Researcher: The target is a NIPSNAP family protein from Pseudomonas. Where is the minibinder modelled to sit?

Modeller: Along the target's C-terminal strand and neighbouring helices. All structures and binding effects here are computed, and would need confirming by experiment.

Researcher: The target sequence is MITCHVKYVIDPYQVAAFERYSRQWIGIVTRLGGYHHGYFLPAEGANNIAYCMFSFASLADYERYRQQSAQDAECVGLVEEATELKFIVSYERSFLRPVLE

The 93-residue starting binder, our first parent, is GLKPLSYEEFKKAALKQAEEVEKTGDFAKAAKEAKEALKRYAANTGMSEKGKGFGRSGSMSLSSYQSLLDFAANEKDPKIFKEAVQLIINENQ

The predicted pose of the binder on its target:
Amino acid sequence: MITCHVKYVIDPYQVAAFERYSRQWIGIVTRLGGYHHGYFLPAEGANNIAYCMFSFASLADYERYRQQSAQDAECVGLVEEATELKFIVSYERSFLRPVLE
Amino acid sequence: GLKPLSYEEFKKAALKQAEEVEKTGDFAKAAKEAKEALKRYAANTGMSEKGKGFGRSGSMSLSSYQSLLDFAANEKDPKIFKEAVQLIINENQ
């Protein structure tokens, strides 16, 4: 099993847009065979940092997910909206081995 | 001495490490060499250390791909390491 962790620097004036984006991605990851562990948005502390984590059973499953999402109309639309609105300033993606039990 | 690498030079260097690790089982060396080749390729393309702007489905940052190679090496499976190398190659073609 492989876990993708993403740290986002977001626009603090567009947190609502990022939240809508996040809810849609939870659904997308799930239907493309992943296990989404949730998004974590700013509450206290830095007002522009968010996190998410999601897992796949194998690297091969993760690779298929990346290929499928690149062709998926919902994913493409979300990418275009985020690009136009610029609510994500930058991100760091890391790959972790999960311990879930 | 780090000369920048073209995409084809990176692809060749990274696949060489995937093939060598099948024979040697030396995942630490394979990861080190693949990450160095990726860094030299990133120097040629302007690939950022961190993702800039929106996180696209097309390619990742240098640190993201290096994290993937480290993950794959720690699995101690030549098939998984080759899969990670191939993912990076495909996303940057």

What do K50P, F71N and E83M do?

Modeller: That design ranks far worse, with no reliable pose. In the parent, loop residue Lys50 grazes the target, Glu83 in helix 4 rests on target Leu59, and Phe71 in helix 3 covers target Ile2, Phe95, Leu96 and Arg97. Small, polar asparagine probably suits that largely hydrophobic patch poorly.

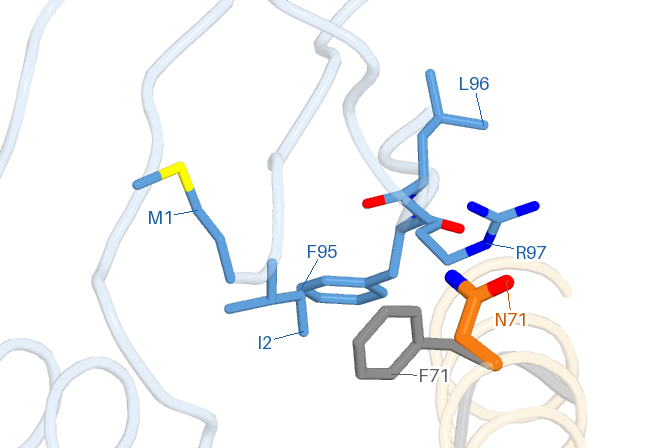
F71N is overlaid on the parent's pose near target Ile2 and Phe95, with the old side chain gray, the new orange and target residues blue. Each close-up shows one of several predicted models, with close polar atoms joined by dashes; some don't hold up in repeat predictions, and the text doesn't count them.

Researcher: What about S59W with A84V?

Modeller: It is predicted to bind worse. The loop tryptophan hydrogen-bonds to target Tyr21 and meets Tyr91, while the valine in helix 4 presses on target Leu59. However, binder Gly53 and Asn90 lose hydrogen bonds to target Val89 and Glu63, so the added bulk may displace existing contacts.

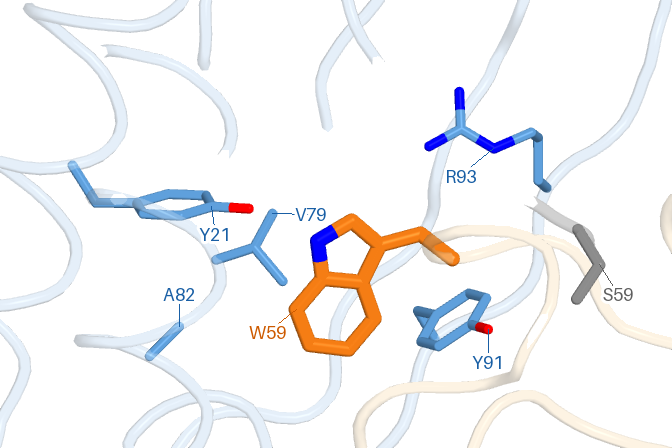
S59W appears near target Tyr21 and Tyr91, with the parent overlaid on the new pose.

Researcher: And G53A with L68E?

Modeller: The pair is predicted to be very damaging, and placement becomes uncertain. The parent's Gly53 bonds backbone to backbone with target Val89, and its Leu68 in helix 3 lies against target Phe95. Burying a carboxylate there could be costly.

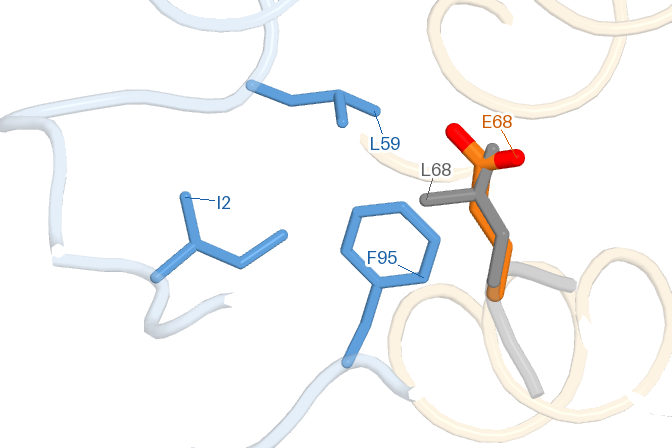
L68E is shown with target Ile2, Leu59 and Phe95.

Researcher: How do S67G and E91P fare?

Modeller: They rank far worse, without a dependable pose. Binder Ser67 normally hydrogen-bonds to the backbone of target Phe95, and binder Glu91 forms a salt bridge with target Arg66. The replacements remove both bonding groups and may destabilize helices 3 and 4.

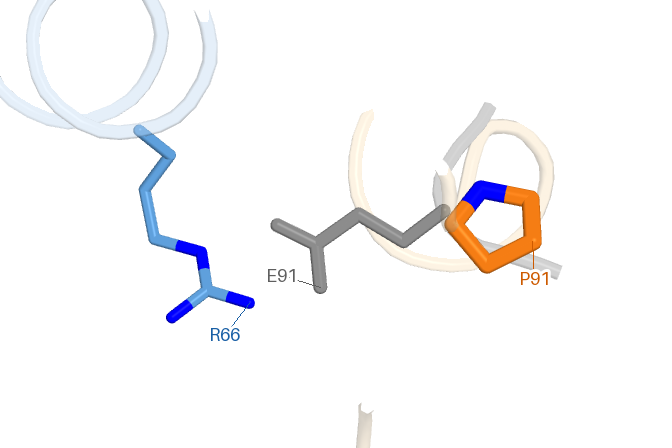
E91P is overlaid on the parent's pose beside target Arg66.

Researcher: What happens with E75W and E83Y?

Modeller: This design ranks worse. The parent's Glu75 in helix 3 only brushes target Arg97, while its Glu83 meets target Leu59. Both acids become bulky aromatics, but no trustworthy pose explains the decline.

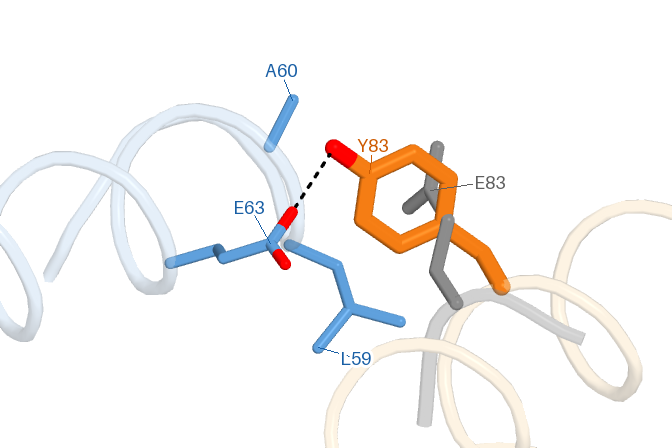
E83Y is shown with target Leu59, Ala60 and Glu63.

Researcher: And E75S, A84V and E91D?

Modeller: That combination is predicted to bind worse. The serine has no lasting contact, and the valine skims target Leu59. Aspartate keeps the salt bridge to target Arg66 but lacks the longer glutamate's packing. Binder Phe54 and Met60 also lose some packing, suggesting a looser fit.

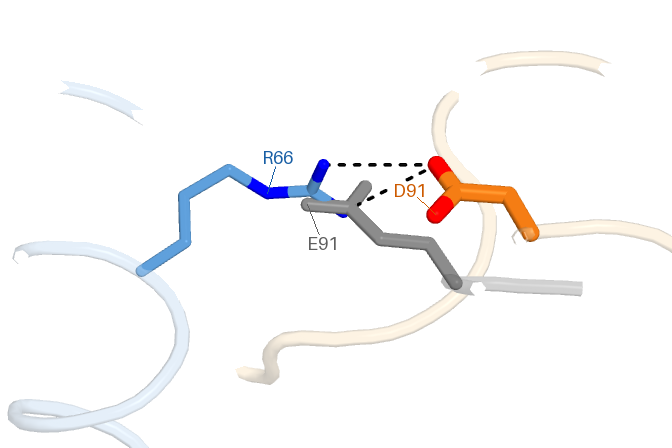
E91D appears beside target Arg66.

Researcher: What about G51N, S67G, L68E and E91Q?

Modeller: Together they rank far worse, leaving the pose unresolved. The parent's loop residue Gly51 pairs with the backbone of target Tyr91. The other replacements remove the hydroxyl and leucine facing target Phe95 and the charge facing Arg66, so several losses may contribute.

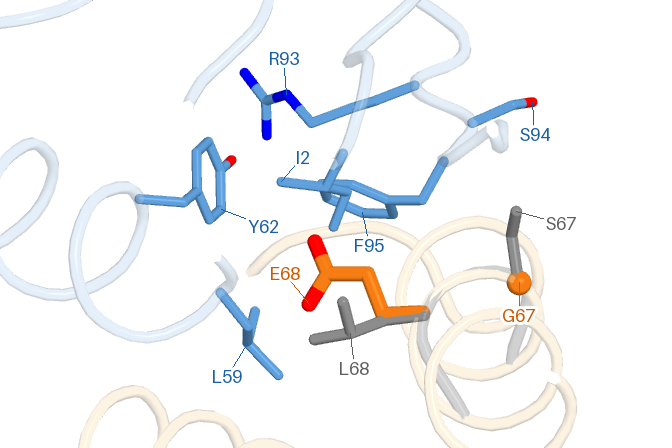
L68E and S67G are overlaid on the parent's pose near target Leu59 and Phe95.

Researcher: How about G53H, A84F and L87S?

Modeller: They are predicted to be very damaging, with no settled pose. Serine would hardly replace binder Leu87's packing from helix 4 onto target Tyr62 and Glu63. The other replacements add rings near target Val89 and Leu59, which could cause crowding.

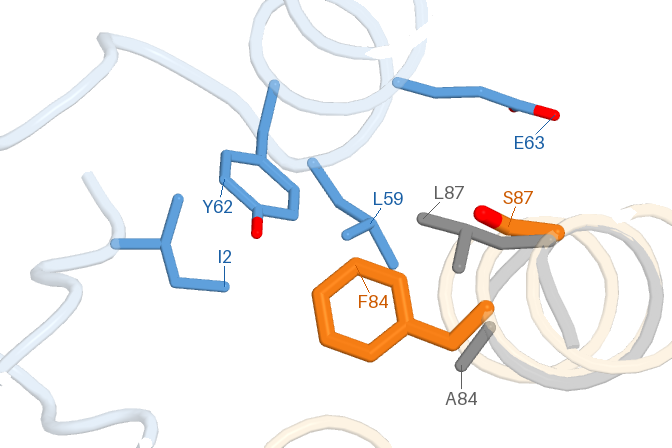
L87S and A84F are overlaid on the parent's pose near target Leu59, Tyr62 and Glu63.

Researcher: What do K52I and Q66L do?

Modeller: This design ranks better and becomes the parent. The loop isoleucine only grazes target Val89 and Ser90, much as lysine does, and binder position 66 has no persistent contact either way. Binder Ser64 even loses its hydrogen bond to target Arg93, so the contacts leave the gain unexplained.

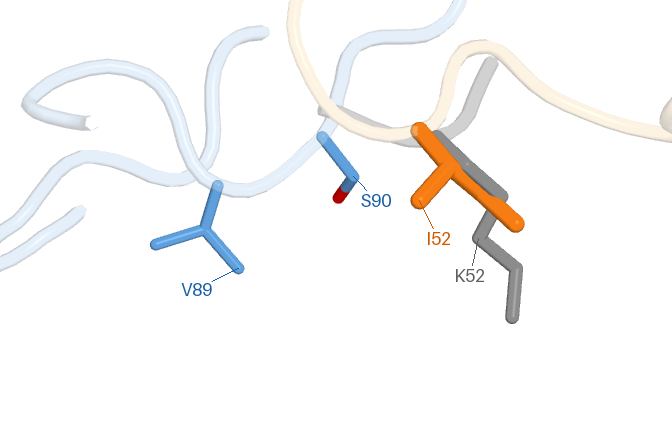
K52I is shown with target Val89 and Ser90.

Researcher: And G51N, F71K and L87M?

Modeller: That design is predicted to bind far worse and cannot be placed reliably. Lysine puts a charge where binder Phe71 covers hydrophobic target residues, a plausible penalty. Binder Gly51's backbone pairing and Leu87's packing could suffer too.

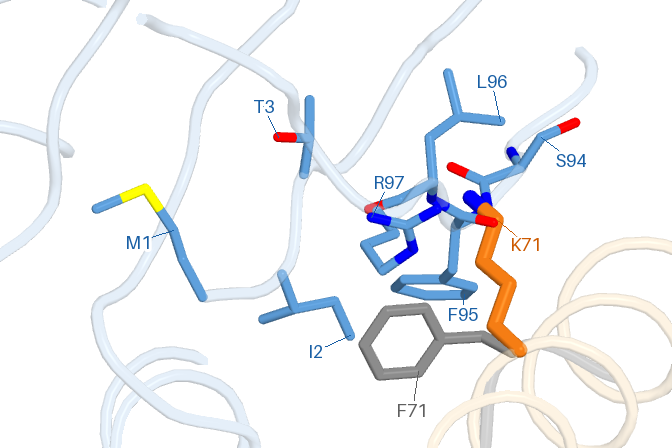
F71K is overlaid on the parent's pose near target Ile2, Phe95 and Leu96.

Researcher: What about G53I, F54S, S61G and F71Y?

Modeller: The set is predicted to be advantageous, and all four carry forward. Binder Ile53 nestles against target Val79, Ala82, Ile88 and Tyr91, with a backbone hydrogen bond to Thr83 replacing glycine's to Val89. It seems to take over the hydrophobic role that binder Phe54 gives up. Binder position 61 still lacks steady contact, Tyr71 preserves the aromatic packing, and Ser64 regains its bond. No replacement can be credited alone.

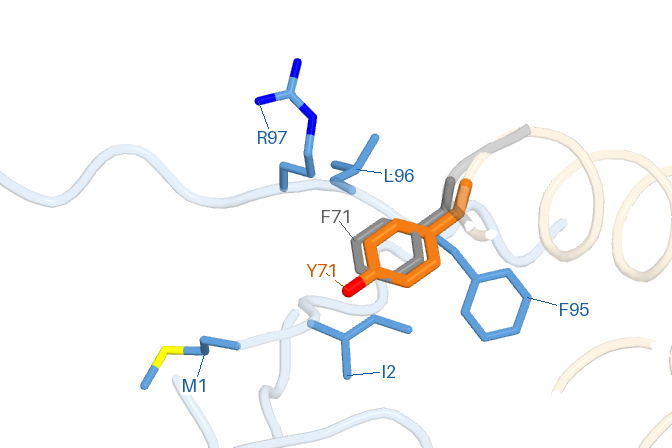
F71Y appears with target Ile2, Phe95, Leu96 and Arg97.

Researcher: How do S59M and L87K fare?

Modeller: They rank far worse. Methionine adds a backbone hydrogen bond to target Tyr91. Lysine forms a salt bridge with target Glu63, but leaves Tyr62 and approaches the positive Arg66, which loses its bridge to binder Glu91. The new charge may upset the surrounding pairings.

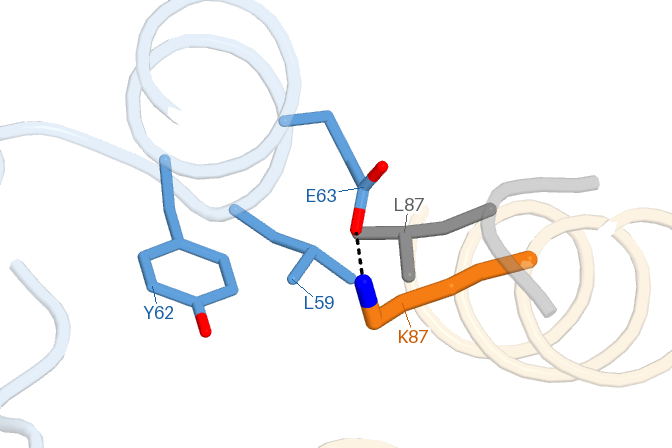
L87K is shown with target Leu59, Tyr62 and Glu63.

Researcher: And I53F, M60F, Y71V and E91Y?

Modeller: These are predicted to be very damaging, and no clear pose emerges. Rings may fit poorly where binder Ile53 packs and where its flexible Met60 lies against target Arg66, Arg93 and Phe95. The binder also gives up its ring at 71 and its charge at 91.

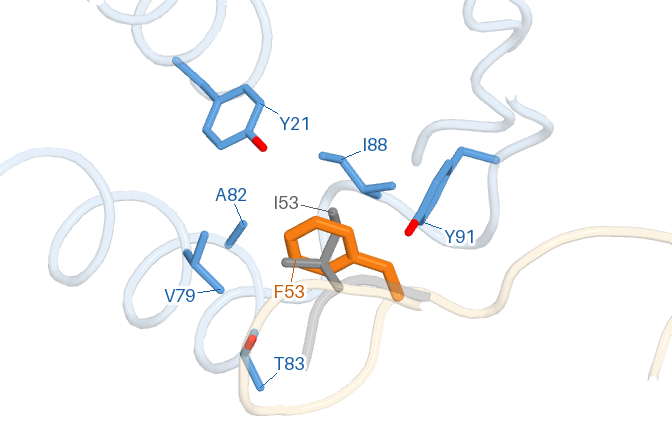
I53F appears among target Val79, Ala82, Ile88 and Tyr91.

Researcher: What happens with M60R and L68S?

Modeller: The design ranks far worse, with uncertain placement. Arginine in the binder's loop could repel target Arg66 and Arg93, while serine would probably forfeit binder Leu68's packing against target Leu59 and Phe95.

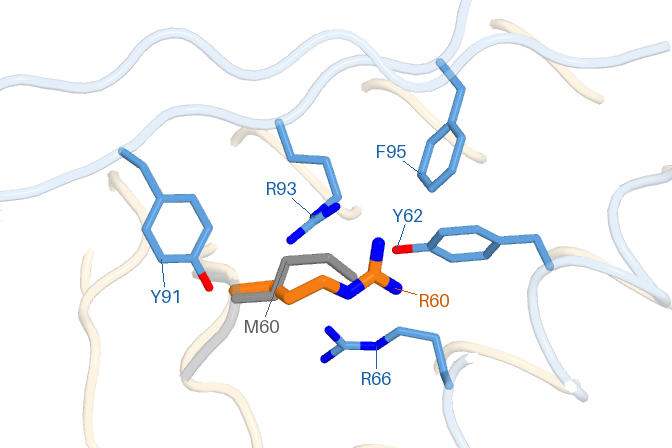
M60R is shown with target Arg66, Arg93 and Phe95.

Researcher: How about K50G, I52L and E91F?

Modeller: That design is predicted to bind far worse. Glycine loses lysine's packing against target Ser90, leucine remains peripheral, and binder Gly51 between them loses its backbone bond to target Tyr91. Phenylalanine touches target Arg66 but cannot form the salt bridge.

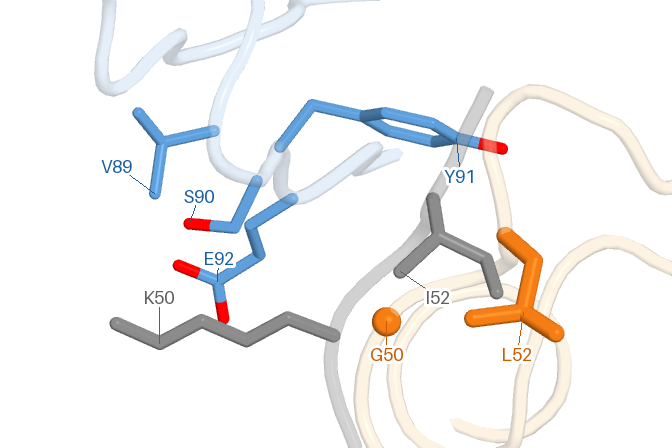
K50G and I52L appear along target Val89 through Glu92.

Researcher: And K50L, A84V and E91D?

Modeller: They rank far worse. Leucine adds contact with target Glu92, valine meets target Leu59, and aspartate retains the salt bridge. However, binder Ile53 leaves target Val79, and binder Glu83 nears the like-charged target Glu63. Those shifts may contribute, though they hardly explain so large a drop.

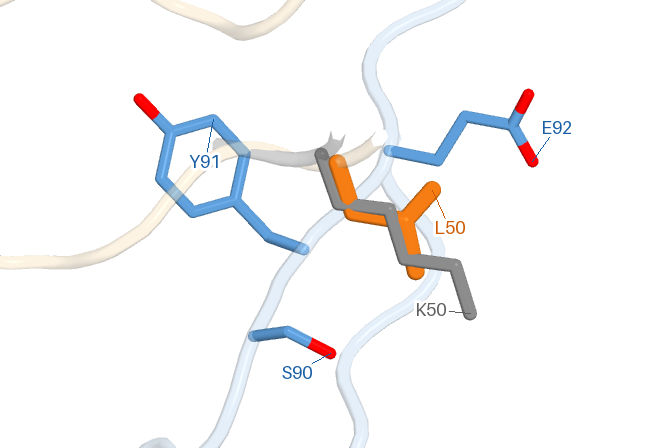
K50L is shown with target Ser90, Tyr91 and Glu92.

Researcher: What do Y41L, G55P and E83L do?

Modeller: This design is predicted to bind better, and all three are kept. Binder Leu83 extends its packing from target Leu59 to Ala60 and Glu63, and removing the acid may ease repulsion. Binder position 41 in helix 2 still has no steady contact, while Pro55 brushes target Val79 and Thr83 and may stiffen the loop. Binder Lys50 and Tyr71 lose some packing. The individual contributions remain unknown.

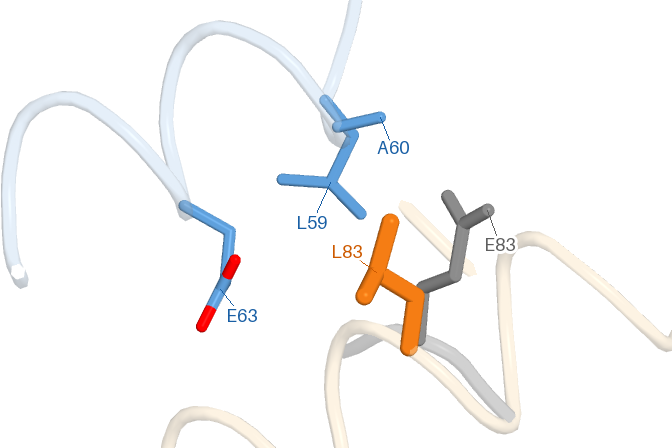
E83L appears with target Leu59, Ala60 and Glu63.

Researcher: Which design is best overall?

Modeller: That one, which ranks far better than the start and has a confidently predicted interface. It carries Y41L, K52I, G53I, F54S, G55P, S61G, Q66L, F71Y and E83L.

Its sequence is GLKPLSYEEFKKAALKQAEEVEKTGDFAKAAKEAKEALKRLAANTGMSEKGIISPRSGSMGLSSYLSLLDYAANEKDPKIFKLAVQLIINENQ

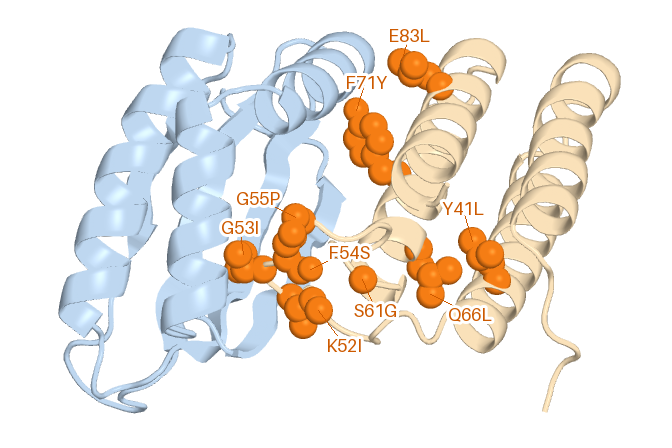
The whole final complex shows the target in pale blue, the binder in pale orange and side chains differing from the start as orange spheres.

Researcher: What does this target want from a binder?

Modeller: The predictions favor hydrogen bonds along the target's strand, flanked by hydrophobic packing. On the binder, Gly51 supplies backbone pairing, and Ser63, Ser64 and Ser67 offer small hydrogen-bonding side chains. Packing comes from aliphatic Ile53, flexible Met60, an aromatic ring at 71, and leucines at 68, 83 and 87. Binder Glu91 complements target Arg66.

Because replacements come in groups, the cautions are inferences. The predictions favor avoiding charges at binder positions 60, 68 and 87, keeping the ring at 71 and the glutamate at 91, and passing over added bulk that displaces existing backbone bonds.